The target was nucleoside triphosphate pyrophosphatase: MTQIILASASASRSALLTGAAITHSKIPAHLDEDALKDEYLLRGHSPKSVAVRLAEAKALHVSATNPGLVLGGDQVLQLEKDLISKSHDMDEARVLLKRMSGQTHYLHAGMALAENGHLVWSHVETAEMTVRHLSDEFIDTYLAESGDKILSSVGCYQLENTGVHLFDAIRGDYFTVLGLPLLPLLAQLRNMKVITA

The starting nanobody, numbered sequentially rather than by an antibody scheme, was: EVQLVESGGGLVQPGRSLTLSCAASGFISAYQAMGWYRQAPGKQRELVAAIGDGIIKYADSVKGRFTISRDNAKNSIYLQMNSLRPEDTALYYCALSQTGDLTDDPSSADYWGQGTQVTVSS

All structures were predicted, and every change in binding was computed from them rather than measured.

The first variant carried T103W in CDR3, where Thr103 had made no steady contact with the target. It scored above the starting design and became the reference. Trp103 found no steady partner either, but the neighbouring Asp104 gained a salt bridge to the target's Arg43, so the larger side chain may have acted indirectly, by adjusting how the loop lay.

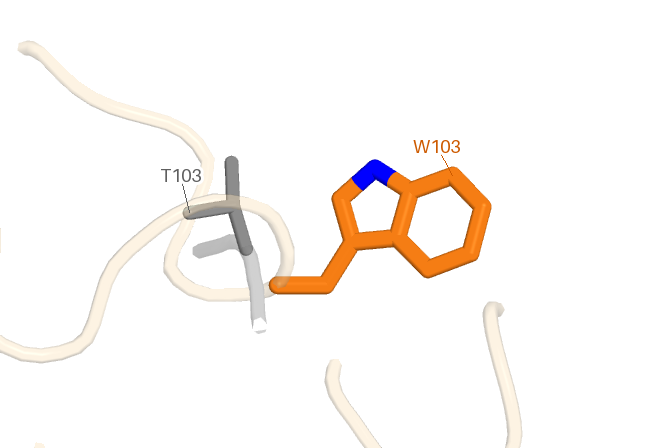
T103W is shown with the old side chain gray and the new one orange; target residues, blue in the close-ups, are too distant to appear here. Only one of the repeated predictions is pictured each time, with dashes for its possible hydrogen bonds; the text goes by what most predictions agree on, which may be fewer bonds.

F27V changed CDR1, where Phe27 lay against a target strand, across Leu119, Val120, Trp121 and Ser122. The variant was expected to be a far weaker binder and was set aside. The model could no longer place the nanobody with confidence. Valine is hydrophobic too, but was probably too short to cover the surface that the ring had covered.

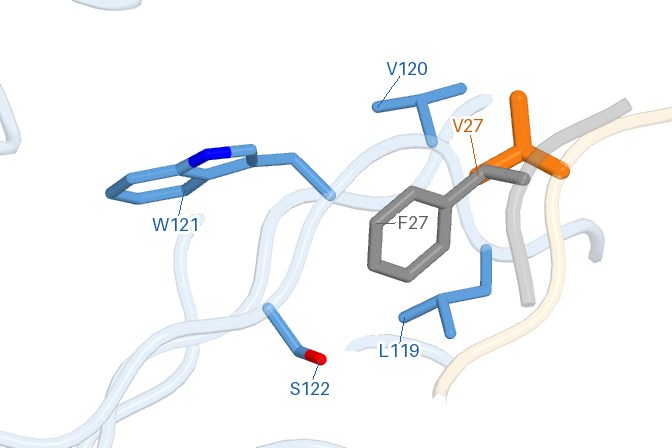
F27V is shown with the target's Leu119, Val120, Trp121 and Ser122.

Further along CDR1, A33I replaced an alanine that only grazed the target's Arg53. The mutation was predicted to improve binding and joined T103W in the reference. Ile33 brushed the target's His45 and Arg53, while the binder's Gln32 came to rest against the target's Leu119. The added bulk may have settled the loop at the edge of the interface.

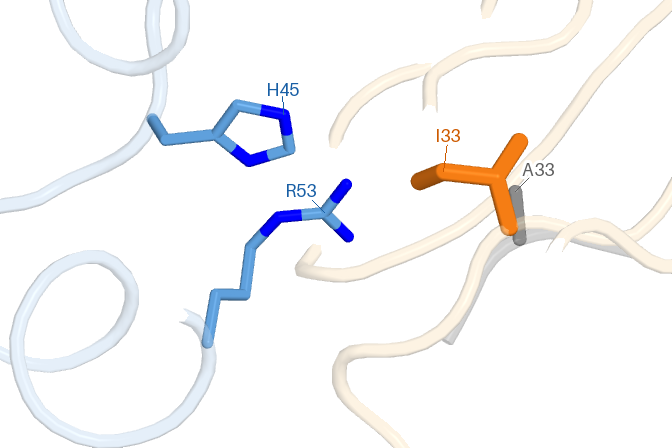
A33I appears beside the target's His45 and Arg53.

Y31P removed a CDR1 tyrosine that packed against the target's Ser49, Val52 and Val124 and made a backbone hydrogen bond to its Arg53. This variant scored far below the reference and was dropped. No reliable binding mode emerged. Proline lacks the aromatic ring and also restricts the backbone, and either change could have been responsible.

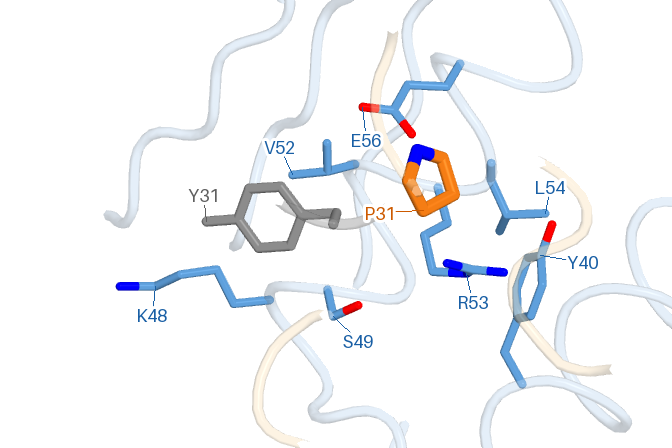
Y31P is laid onto the earlier design's pose, among target residues including Ser49, Val52, Arg53 and Glu56.

In CDR1, Ser29 hydrogen-bonded to Glu56 on a target helix, and S29G took away its side chain. By the model, the result was much less likely to bind, so serine stayed. Gly29 only skimmed the target's Ser122. The binder's Asp53 and Gln98 gained hydrogen bonds to the target's Ser46 and Leu119 backbone, respectively, but Gln32 lost its packing, and the backbone bonds from Thr99 to the target's Tyr40 and from Gly100 to its Arg53 disappeared. The serine probably helped hold the wider interface in register.

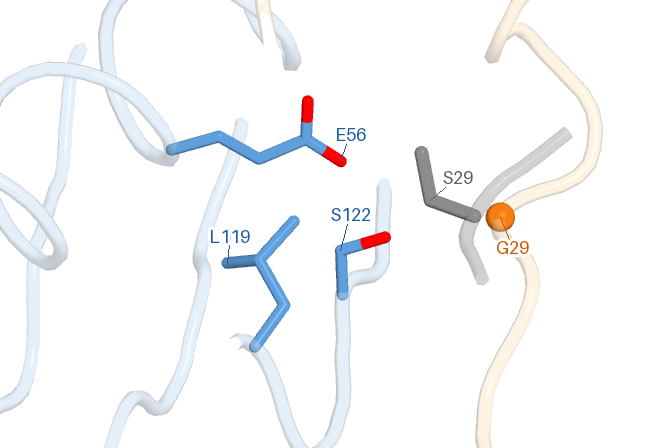
S29G is shown with the target's Glu56, Leu119 and Ser122.

D53Q altered CDR2, where Asp53 lay against the target's Ser49 and hydrogen-bonded to it. The mutation was predicted to impair binding severely and was not kept. The modelled complex was too uncertain for contacts to be read. Glutamine can still form hydrogen bonds, but it is neutral, and the lost charge may have mattered near this basic part of the target.

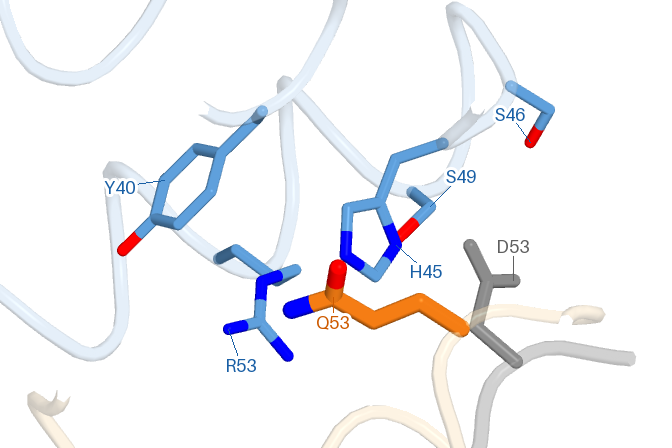
D53Q is laid onto the earlier design's pose, with the target's Tyr40, His45, Ser46, Ser49 and Arg53.

D104E lengthened the CDR3 aspartate that rested on the target's Arg43 and formed a salt bridge with it. The variant scored level with the reference, which kept Asp104. Glu104 still touched Arg43 but no longer made the bridge, suggesting that this particular ion pair contributed little.

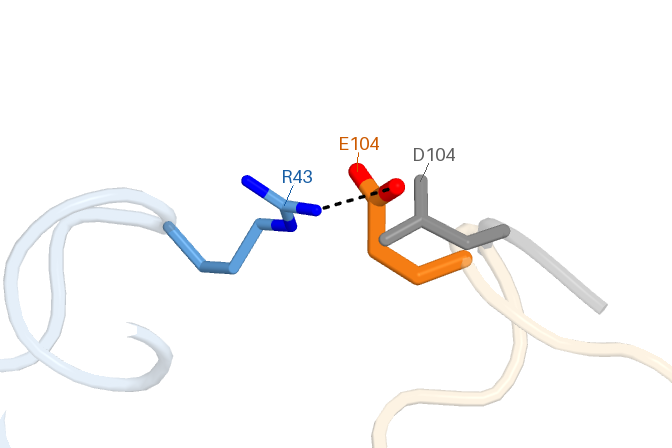
D104E appears next to the target's Arg43.

Thr99 in CDR3 sat against the target's Ala57, with its backbone hydrogen-bonded to the target's Tyr40 and Arg53. With T99I, predicted binding was essentially unchanged, and the threonine was retained. Ile99 reproduced all of those contacts. The hydroxyl was apparently dispensable, since another compact, beta-branched residue could present the backbone in the same way.

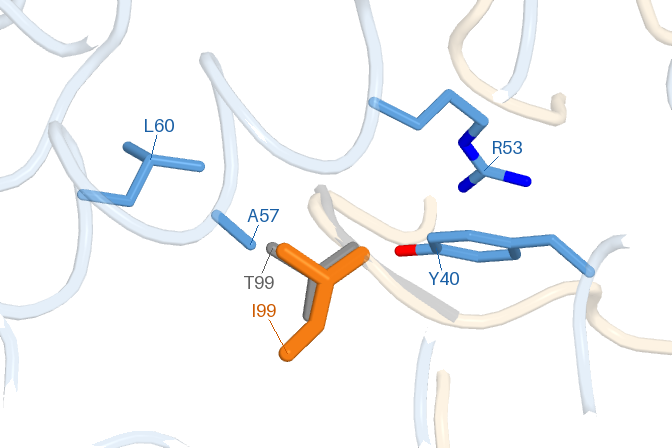
T99I is shown with the target's Tyr40, Arg53, Ala57 and Leu60.

Y31S put a small polar residue in place of the CDR1 tyrosine that spanned the target's Ser49, Val52 and Val124. The model expected a much weaker binder, and the reference stood. It gave no dependable placement of the nanobody. Serine imposes none of proline's backbone restrictions, so loss of the ring was the simplest explanation for both results.

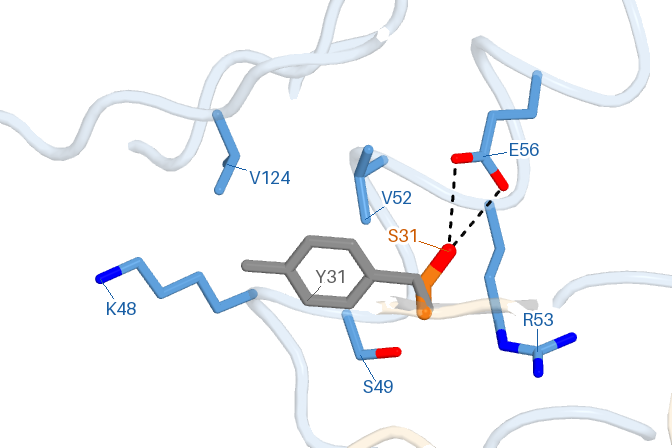
Y31S appears among target residues including Ser49, Val52, Arg53 and Val124.

Near the start of CDR3, Q98F replaced a glutamine that leaned on the target's Leu60. The variant scored far below the reference and was discarded. Although phenylalanine is ordinarily a good partner for leucine, no convincing complex was predicted. The rigid ring may not have fitted where a slim, flexible side chain had, but there were no contacts to confirm this.

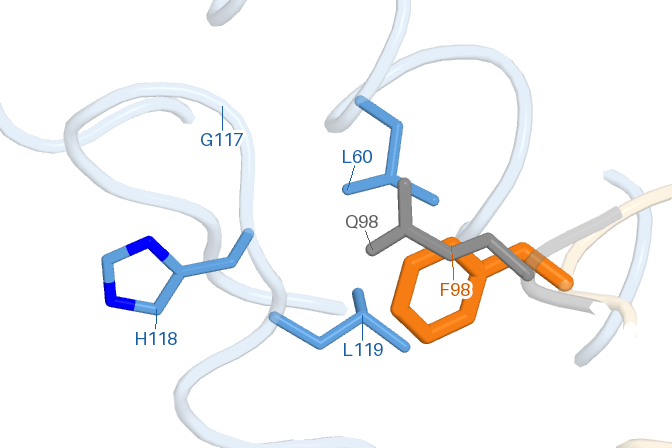
Q98F is shown with the target's Leu60, Gly117, His118 and Leu119.

T99W brought an indole to the CDR3 position where threonine touched the target's Ala57 and bonded through its backbone to Tyr40 and Arg53. It was predicted to impair binding greatly and was not carried forward. Yet Trp99 kept those interactions and also reached the target's Leu31, Leu60 and His61. The contacts did not explain the result, though the tolerance of isoleucine suggested that tryptophan's bulk came with some strain.

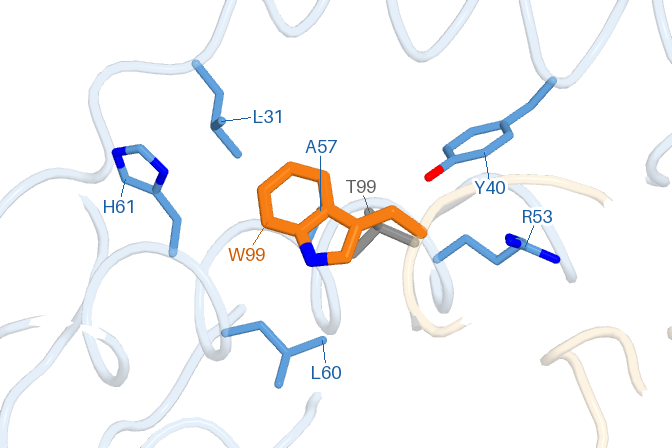
T99W appears with the target's Leu31, Tyr40, Arg53, Ala57, Leu60 and His61.

D53E added a methylene to the CDR2 aspartate that touched and hydrogen-bonded to the target's Ser49. This variant was expected to be a stronger binder, and the reference became T103W+A33I+D53E. Glu53 held no steady contact, so direct interactions did not account for the gain. Glutamine, almost the same size, had fared very badly, which pointed to charge, perhaps a longer-range attraction to the target's Lys48 or Arg53.

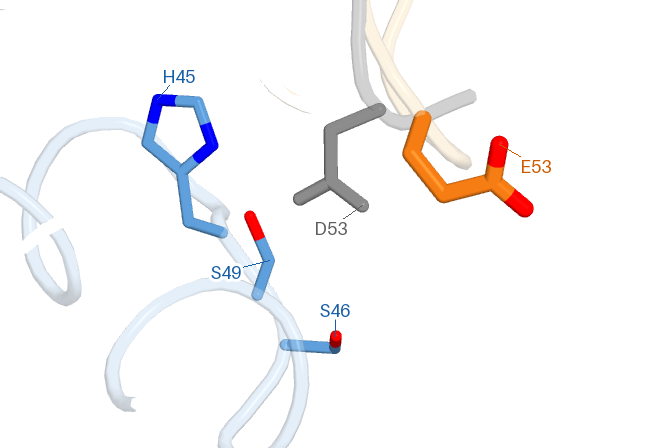
D53E is shown with the target's His45, Ser46 and Ser49.

Next door in CDR2, G54E gave a side chain to a glycine that had no steady partner on the target. By the model, it was about as likely to bind as the reference, and Gly54 remained. Glu54 hydrogen-bonded to the target's Ser46 and Ser49. The binder's Phe27 also regained contact with the target's Ser122, and its Gln98 bonded to the backbone of the target's Gly117. The cost of desolvating and ordering a glutamate may have cancelled these gains.

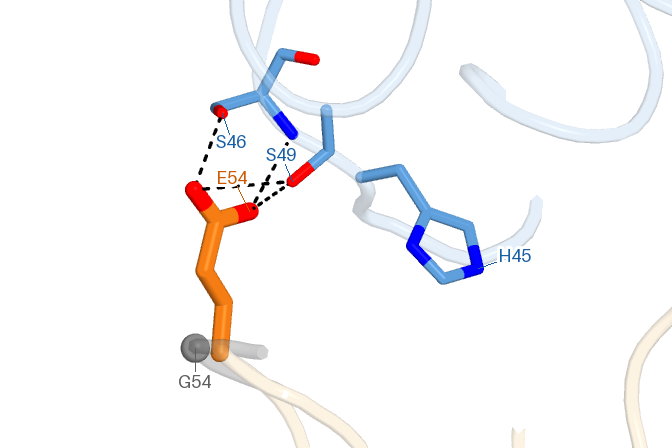
G54E appears beside the target's His45, Ser46 and Ser49.

F27Y added a hydroxyl to the CDR1 ring that now covered the target's Leu119, Val120 and Trp121. The variant scored below the reference, so phenylalanine was kept. Tyr27 preserved the packing and added a hydrogen bond to the backbone of the target's Ser122. That bond possibly failed to repay the cost of drawing a polar group out of water.

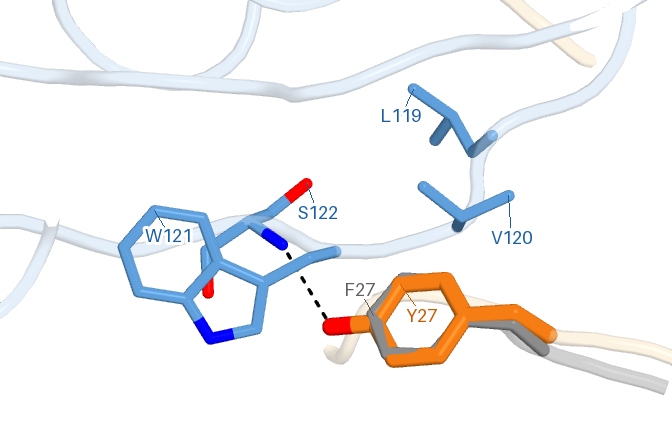
F27Y is shown with the target's Leu119, Val120, Trp121 and Ser122.

Y31R exchanged the CDR1 tyrosine, still against the target's Ser49, Val52 and Val124 and backbone-bonded to its Arg53, for a long cationic residue. A far weaker binder was predicted, leaving the reference unchanged. The model settled on no trustworthy arrangement of the two proteins. As with proline and serine, the missing ring was the likely cause, and repulsion from the target's Arg53 may have added to it.

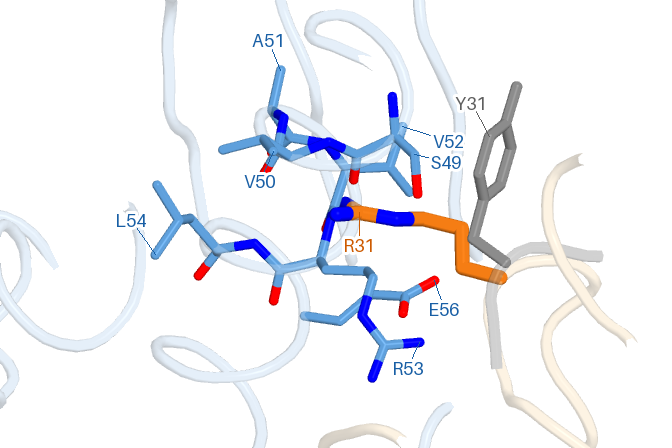
Y31R is laid onto the earlier design's pose, among target residues including Ser49, Val52, Arg53 and Glu56.

The best design of the series was T103W+A33I+D53E, which scored far above the start and had a confidently predicted interface: EVQLVESGGGLVQPGRSLTLSCAASGFISAYQIMGWYRQAPGKQRELVAAIGEGIIKYADSVKGRFTISRDNAKNSIYLQMNSLRPEDTALYYCALSQTGDLWDDPSSADYWGQGTQVTVSS

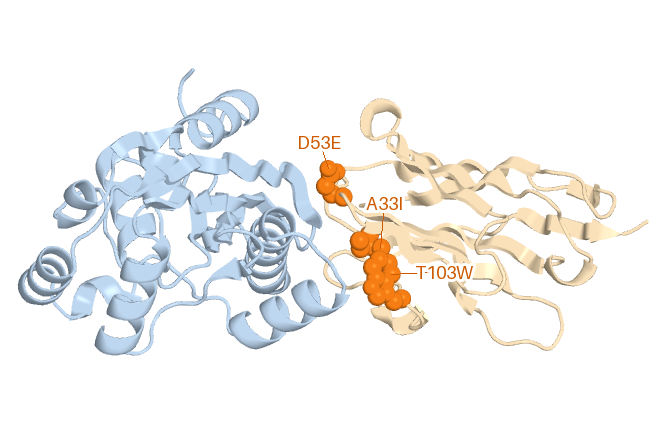
The whole final complex is shown with the target pale blue, the binder pale orange and the side chains that differ from the start as orange spheres.

The predictions favored a binder whose CDR1 bridged the target's helix and strand. That meant phenylalanine at position 27 on the target's Leu119 to Trp121, serine at 29 bonded to its Glu56, and tyrosine at 31 against its Ser49, Val52 and Val124. Every replacement tried at these positions was predicted to impair binding.

In CDR3, they favored glutamine over phenylalanine at 98, beside the target's Leu60, and a compact threonine or isoleucine at 99. The backbone of positions 99 and 100 engaged the target's Arg53, as did a salt bridge from Asp101, which was never varied. Around this core, the model preferred an acid at binder position 53, especially glutamate, and larger hydrophobic residues at 33 and 103. In the final complex, Ile33 rested on the target's His45 and Trp103 on its Arg43.

The changes to avoid, by the model, were removing either CDR1 ring, stripping Ser29 of its side chain, neutralizing binder position 53, and placing a large aromatic at 98 or 99. Extra contacts alone were a poor guide, and the predictions favored keeping the core intact while adjusting the residues around it.